# Designing a minibinder for a strand edge and its aromatic patch

An exposed strand edge poses a double problem: a partner must satisfy its backbone hydrogen bonds while also fitting the side chains around it. On the asymmetrical bis(5'-nucleosyl)-tetraphosphatase from Candidatus Marinimicrobia, those side chains include aromatic rings bordered by charges of both signs.

Target sequence: MTDDYDERSAGFILCKRNGETKYLLLLHGSDYWNFPKGKLESGESYLEAALRELKEETGITKIEIVDGFTFRYEYSFNAGSLRIKKLVKMFLAYYLRGDVVISYEHKRFKWSTFDEAIAILKFENIKRQLREAESFLAKKNQ

Starting minibinder, 67 residues: PTKKDLEIIEEVAFEPAMAMDLTDTVTEGNTTISKGSMNIPLPIEDDSGKIKTFDLEISMKTTVDRN

The predicted pose of the binder on its target:
Amino acid sequence: MTDDYDERSAGFILCKRNGETKYLLLLHGSDYWNFPKGKLESGESYLEAALRELKEETGITKIEIVDGFTFRYEYSFNAGSLRIKKLVKMFLAYYLRGDVVISYEHKRFKWSTFDEAIAILKFENIKRQLREAESFLAKKNQ
Amino acid sequence: PTKKDLEIIEEVAFEPAMAMDLTDTVTEGNTTISKGSMNIPLPIEDDSGKIKTFDLEISMKTTVDRN
């Protein structure tokens, strides 16, 4: 049997195409920037959860999902005999319209260019999500 | 460690673990596996007032689909 997950989450790398390409980042209450994401609820698909969390965290509902891209990662924390294992699936989408209204769980939001985002994102895994999305979008536009 | 301790560990360990240099990295195709370990102080005191710490193993597996 493959591993069971204690938590499943999903979110969006959300891209605005108005002029220079920009990505939506949220400043977490713990003082790190990330993409909008959150935990699956009972019965949700990953995409359903990503859409719901985007709405809950940012108010955004008008997007165009970019087919053919997912960034999936799983991580575990092991302490003695106890283990916590988590899975995250990130989708890619274009922003279409709507004002960002962040939830109380986040301090700020920012529409960041690639270079700005690389400079403020702290974690390599999140930077990799951005790099893979940017690379995919570049190829798609060739 | 207790189940409650693990919940606290995951809450406080995310940032340090994600910033940690995971040098044991193996890539096959679209999948990357990275591993590391660290000792983590928790925002919990035991009965004697000493901060609890735990040795933590972290593993991450990443898969990217680009069709």

All structures and binding outcomes here were computed predictions, not measurements. Initially, the binder's third strand paired with target Gly68 through Asn78, while its first helix lay across target Phe77, Ile84 and Phe123. Each step modified the incumbent, the best design so far, and replacements were carried forward only where stated.

## Step 1: Ser59Pro/Lys61Glu/Asp65Phe

This step looked at Ser59Pro/Lys61Glu/Asp65Phe, and the predicted call was much weaker binding. The original binder residues had paired, backbone to backbone, with target Ser76, Glu74 and Thr70, respectively. The variant could not be placed reliably. Proline lacks an amide hydrogen and plausibly broke the pairing, although its effect was not isolated.

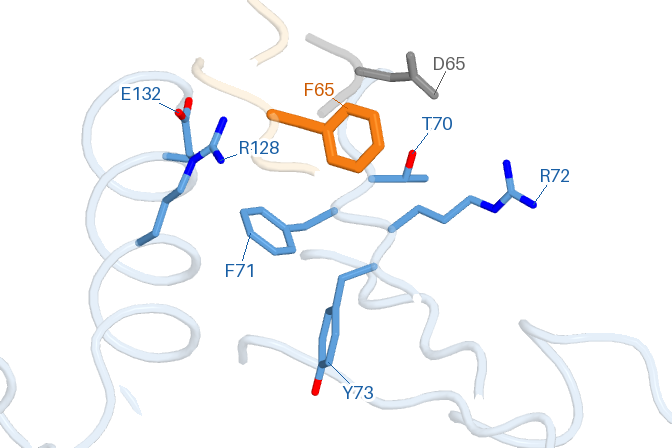
Asp65Phe is overlaid on the earlier pose near target Thr70, Phe71 and Arg72, with the old side chain gray, the new one orange and target residues blue. Only one of the repeated predictions is pictured each time, with dashes for its possible hydrogen bonds; the text counts only contacts that most of the models share.

## Step 2: Leu56Ile

Variant Leu56Ile was predicted to preserve affinity. The binder's leucine had rested against target Ala79, whereas isoleucine met Phe77. Trading one nonpolar contact for another apparently made little difference.

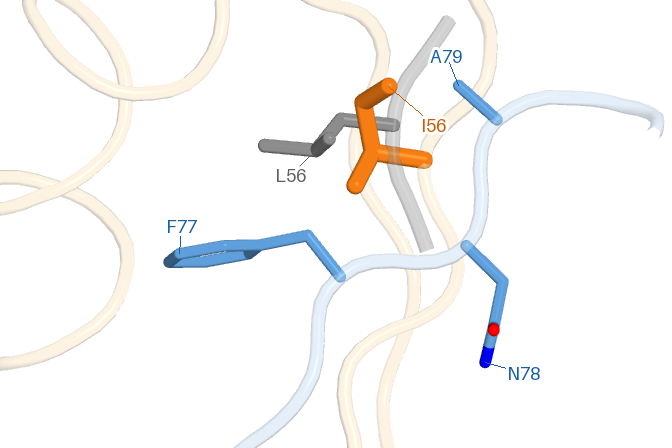
Leu56Ile is shown with target Phe77, Asn78 and Ala79.

## Step 3: Lys3Ser/Ile9Lys/Glu10Asp/Lys61Arg

Lys3Ser/Ile9Lys/Glu10Asp/Lys61Arg was tried, and modelled binding dropped. No dependable pose emerged. Binder Lys3 and Ile9 had only grazed the target, Lys61 had paired with target Glu74, and Glu10 had formed a salt bridge with target Lys86. A shorter acid at position 10 or a charge at position 9 may have suited this largely nonpolar region poorly.

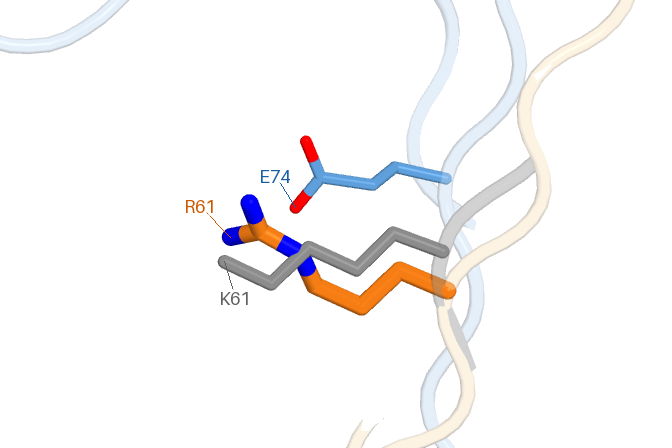
Lys61Arg is overlaid on the earlier pose beside target Glu74.

## Step 4: Phe14Ile/Glu57Asp/Arg66Leu

For Phe14Ile/Glu57Asp/Arg66Leu, the predicted call was essentially unchanged binding. Binder position 14 exchanged target Tyr32 and Phe123 for Phe77, and position 57 kept its backbone bond to target Asn78. Binder Leu66 gave up the salt bridge to target Glu132 but touched Phe69 as well as Phe136, perhaps in compensation. Binder Glu15 also lost its salt bridge to target Lys122.

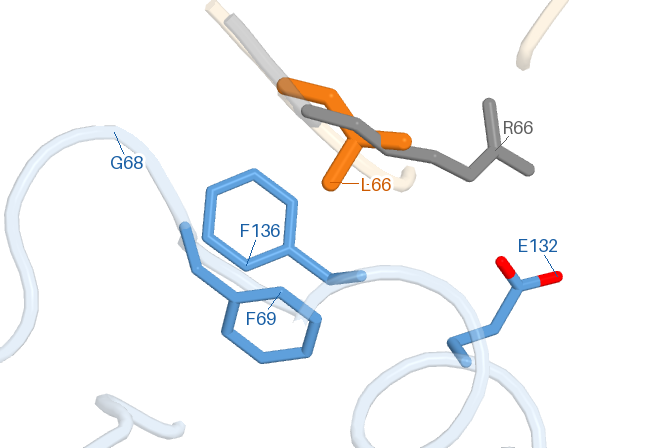
Arg66Leu is shown with target Phe69, Glu132 and Phe136.

## Step 5: Glu10Asn/Phe14Glu/Arg66Leu/Asn67Gln

Variant Glu10Asn/Phe14Glu/Arg66Leu/Asn67Gln was computed to be affinity-preserving. Binder Asn10 hydrogen-bonded to target Lys86. The new Glu14 formed salt bridges with target Lys37 and Lys86 but approached target Glu7, so attraction and repulsion may have partly cancelled. Binder Leu66 again met target Phe69 and Phe136, and Gln67 retained the backbone bond to target Gly68.

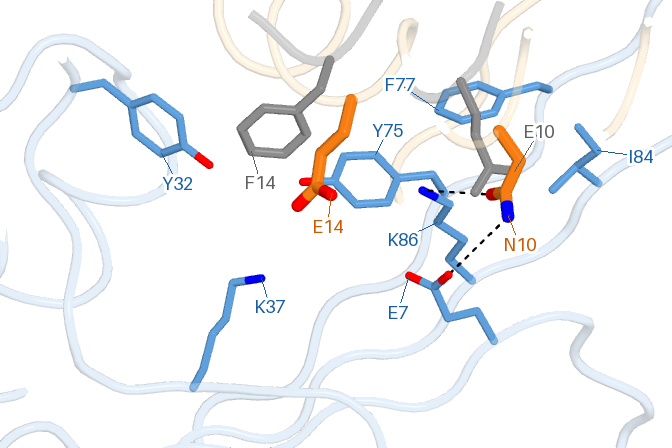
Glu10Asn and Phe14Glu appear with target Glu7, Lys37, Tyr75 and Lys86.

## Step 6: Pro1Met

Pro1Met was tried, and modelled binding rose sharply, making this variant the incumbent. Proline had touched target Ala79 and Leu82, while methionine kept only Leu82, which hardly explained the gain. Farther along the binder, however, Ala13, Ala17 and Met18 gained contacts with target Phe77, Tyr75 and Tyr73, respectively. A more flexible terminus may have let the helix settle onto this aromatic row.

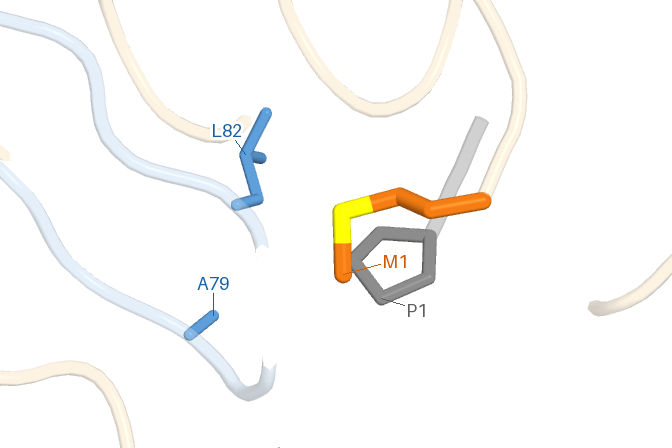
Pro1Met is shown with target Ala79 and Leu82.

## Step 7: Glu15Tyr/Lys61Ile/Arg66Tyr

This step looked at Glu15Tyr/Lys61Ile/Arg66Tyr, and the prediction was reduced binding. Binder Tyr15 stayed against target Phe123 without the salt bridge to Lys122, and binder Ile61 kept its backbone pairing. Binder Tyr66 reached target Phe69 but offered Glu132 only a hydrogen bond. Both salt bridges had been expendable in step 4, so hydrogen bonds lost elsewhere, to target Arg128 and Thr70, may have contributed.

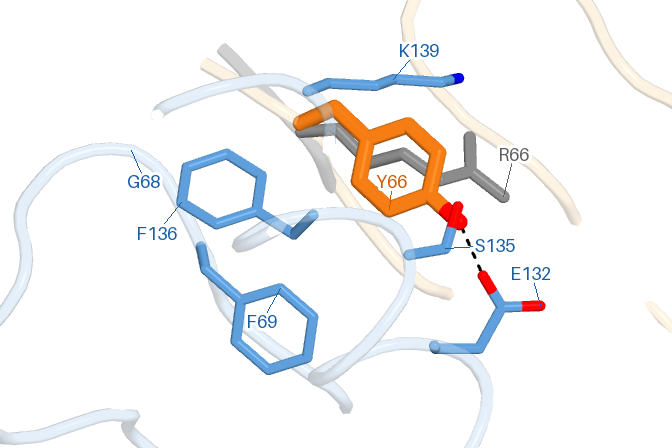
Arg66Tyr is shown with target Phe69, Glu132 and Phe136.

## Step 8: Glu10Gln

Variant Glu10Gln was predicted to leave affinity about the same. Glutamine stayed against target Phe77, left Ile84 and replaced the salt bridge to Lys86 with a hydrogen bond. A neutral polar partner therefore seemed sufficient for that lysine.

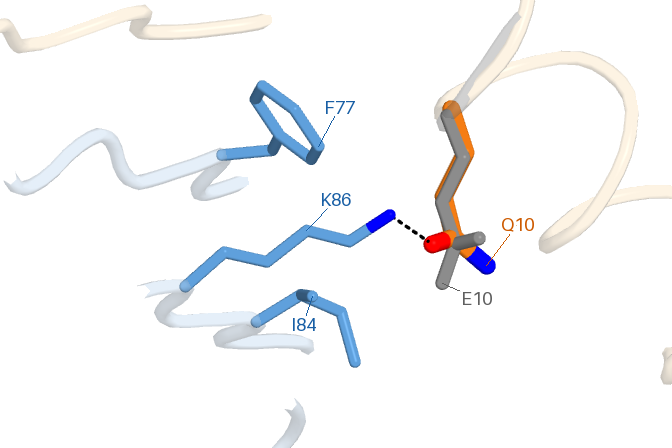
Glu10Gln appears with target Phe77, Ile84 and Lys86.

## Step 9: Leu22His/Glu57Ser/Ile58Ser/Ser59Leu

Leu22His/Glu57Ser/Ile58Ser/Ser59Leu was tried, and modelled binding fell steeply. The variant had no trustworthy placement. In the incumbent, binder Glu57 and Ser59 had paired with target Asn78 and Ser76, Ile58 had leaned on target Phe77, and Leu22 had been peripheral. Swapping neighboring polar and nonpolar side chains may have upset the alternation that orients a strand.

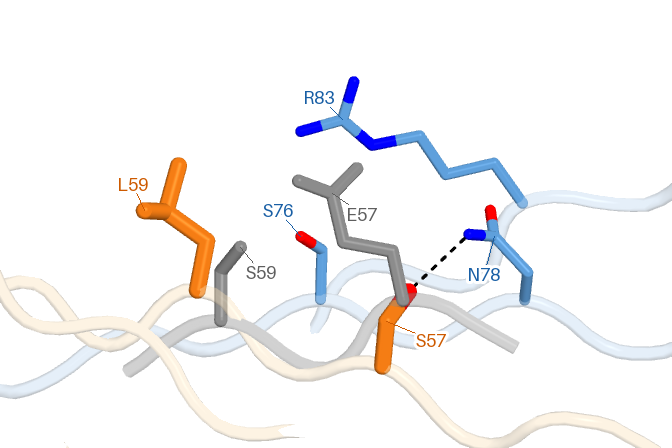
Glu57Ser and Ser59Leu appear with target Ser76, Asn78 and Arg83.

## Step 10: Phe14Glu/Met20Ala/Asp65Glu

For Phe14Glu/Met20Ala/Asp65Glu, the predicted call was greatly reduced binding. Binder Phe14 had nestled among target Tyr32, Tyr75 and Phe123, whereas glutamate scarcely reached the surface. Binder position 20 lost its hydrogen bond to target Asn125. Binder Glu65 kept its backbone pairing but lost aspartate's side-chain bonds to target Thr70 and Arg72. Phe14Glu had been tolerated in step 5, where position 10 was neutral and salt bridges formed, so its effect may have depended on context.

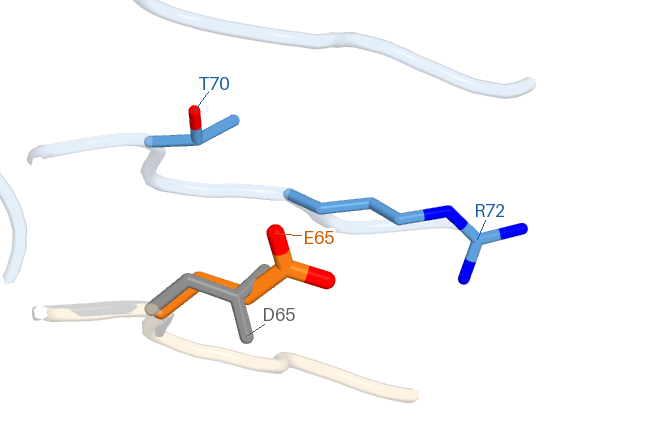
Asp65Glu is shown with target Thr70 and Arg72.

## Step 11: Leu6Asp/Glu10Gln/Phe54Gly/Ser59Val

Variant Leu6Asp/Glu10Gln/Phe54Gly/Ser59Val was computed to be strongly affinity-lowering. Binder position 6 largely withdrew from target Leu82 and Ile84, as did position 54 from target Ala79. The binder shifted, and its Val59 paired with target Glu74 instead of Ser76. Since Glu10Gln alone had been neutral, lost hydrophobic cover and a slipped strand were likelier causes.

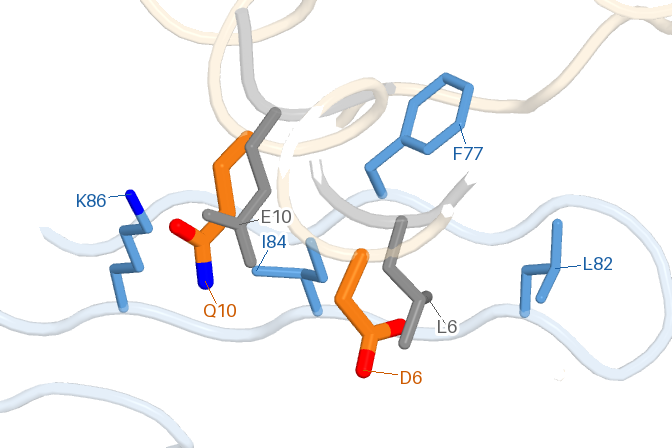
Glu10Gln and Leu6Asp appear with target Phe77, Leu82, Ile84 and Lys86.

## Step 12: Asp55Pro

Asp55Pro was tried, and modelled binding held steady. Both residues only brushed target Asn78 and Ala79, and nearby contacts rearranged modestly. Binder position 55 lay outside the paired stretch, which probably explained why proline was tolerated.

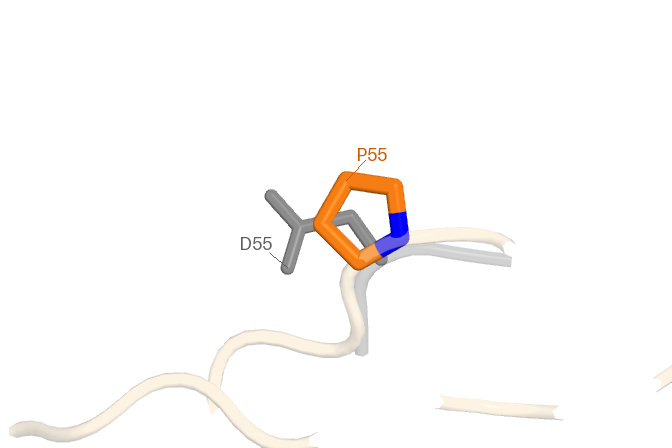
Asp55Pro is shown with no target residue near enough to draw.

## Step 13: Ala13Val/Thr23Pro/Glu57Ser

This step looked at Ala13Val/Thr23Pro/Glu57Ser, and the predicted call was enhanced binding, so the variant became the incumbent. Binder Val13 kept alanine's contact with target Phe77, and Ser57 retained the backbone bond to target Asn78 while losing the side-chain one. Binder position 23 had no stable target contact before or after, but nearby Met20 gained a backbone hydrogen bond to target Arg128. Valine's larger surface or a stiffer loop could have helped, though neither was tested alone.

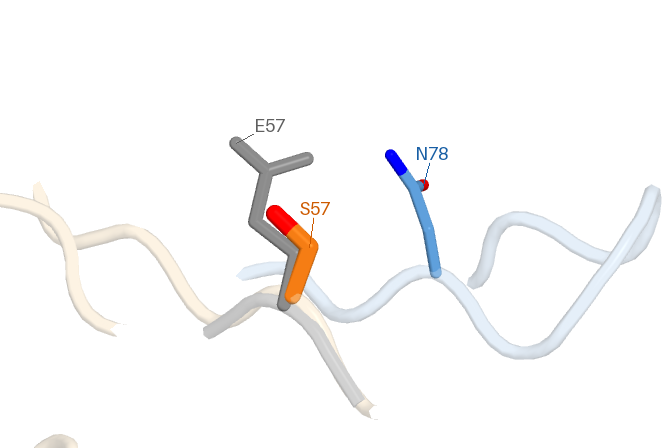
Glu57Ser is shown beside target Asn78.

## Step 14: Val13Ala/Glu15Met/Ile58Ser/Asp65Val

Variant Val13Ala/Glu15Met/Ile58Ser/Asp65Val was predicted to lower affinity. Binder Val65 kept its backbone pairing but could not reproduce aspartate's bonds to target Thr70 and Arg72, and Met15 forfeited the salt bridge to target Lys122. Binder Ala13 still touched target Phe77, while position 58 remained marginal. Lost polar contacts and smaller side chains may have shared the cost.

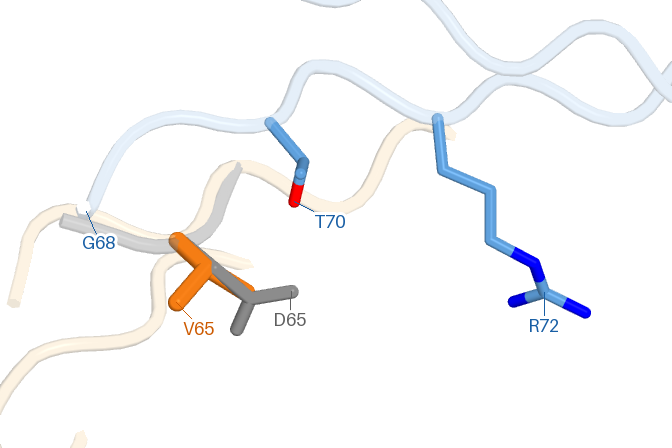
Asp65Val appears with target Gly68, Thr70 and Arg72.

## Step 15: Ala17Met/Met18Phe/Met20Trp

Ala17Met/Met18Phe/Met20Trp was tried, and modelled binding dropped sharply. Binder Met17 still met target Tyr75, and Phe18 kept most of methionine's contacts, exchanging target Ile126 for Tyr75. Binder Trp20 lost the backbone bond to target Arg128, and binder Asp21 came near the like-charged target Glu124. Added bulk may have displaced the loop, although the contacts only partly explained so large a loss.

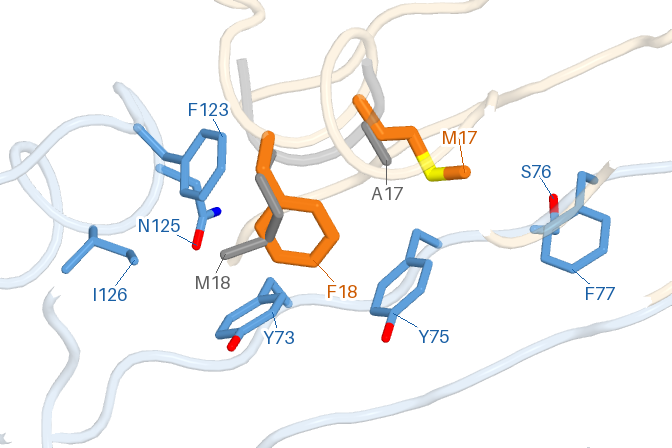
Met18Phe and Ala17Met appear with target Tyr73, Tyr75, Phe123 and Asn125.

## Step 16: Asp21Lys/Leu56Tyr/Val64Glu/Asn67Gln

For Asp21Lys/Leu56Tyr/Val64Glu/Asn67Gln, the predicted call was far weaker binding. No reliable complex was obtained. Binder Val64 had sat against target Phe69, Phe71 and Glu132, where glutamate would probably face both burial and repulsion. Asn67Gln had been tolerated in step 5, but the replacements at binder position 21, near target Arg128, and position 56, against target Ala79, also remained suspects.

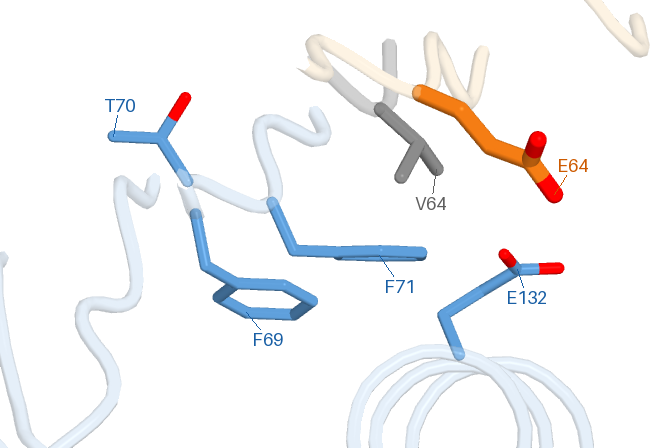
Val64Glu is shown with target Phe69, Phe71 and Glu132.

## Step 17: Ile9Thr/Glu10Gln/Pro16Gln/Val26Lys

Variant Ile9Thr/Glu10Gln/Pro16Gln/Val26Lys was computed to be affinity-enhancing and became the incumbent. Binder Thr9 and Gln10 stayed against target Phe77, with glutamine hydrogen-bonding to target Lys86 in place of the salt bridge. Binder positions 16 and 26 had no lasting target contact before or after. Elsewhere, binder Phe14 and Met18 gained contact with target Tyr75, and the Ala17 backbone bonded to target Asn125. Removing a proline may have regularized the helix, but no replacement could be credited alone.

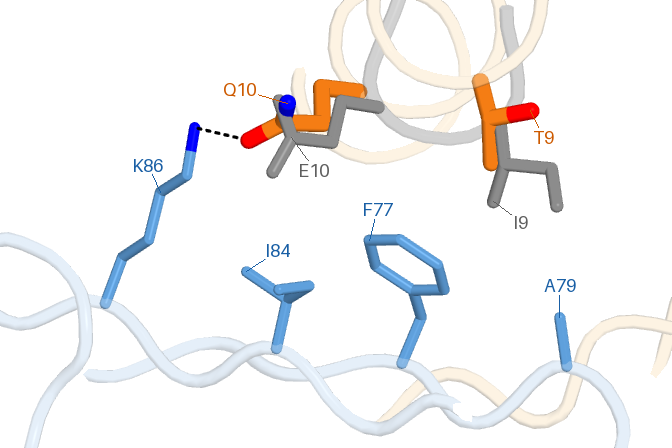
Glu10Gln and Ile9Thr appear with target Phe77, Ala79, Ile84 and Lys86.

## The resulting design

The best design overall came from step 17 and was predicted to bind far better than the start. It carried Pro1Met/Ile9Thr/Glu10Gln/Ala13Val/Pro16Gln/Thr23Pro/Val26Lys/Glu57Ser.

Final sequence: MTKKDLEITQEVVFEQAMAMDLPDTKTEGNTTISKGSMNIPLPIEDDSGKIKTFDLSISMKTTVDRN

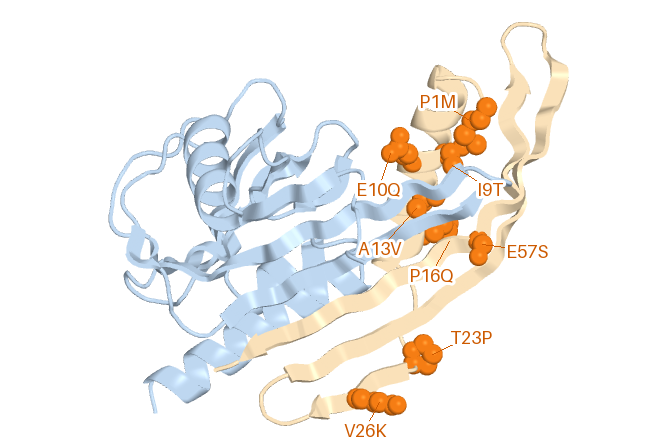
The whole final complex shows the target in pale blue, the binder in pale orange and the side chains that differ from the start as orange spheres.

## What this target wanted from a binder

The predictions favored an unbroken strand, with binder positions 57, 59, 61, 63, 65 and 67 paired along the target backbone from Asn78 to Gly68. The best design kept nonpolar Met60 and Val64 against the target's rings, and a short acid at position 65 beside target Thr70. Binder position 66 accepted arginine or leucine against target Phe136.

They also favored methionine at binder position 1 and a helix covering target Tyr73, Tyr75 and Phe77 with nonpolar side chains at positions 13, 14, 17 and 18. At position 10, either glutamate or a neutral amide served target Lys86.

The replacements to avoid were inferred from combinations, so each remained uncertain: proline within the paired strand, serine at binder position 58, acids at nonpolar positions 6 and 64, loss of Asp65, and extra bulk at positions 17, 18 and 20.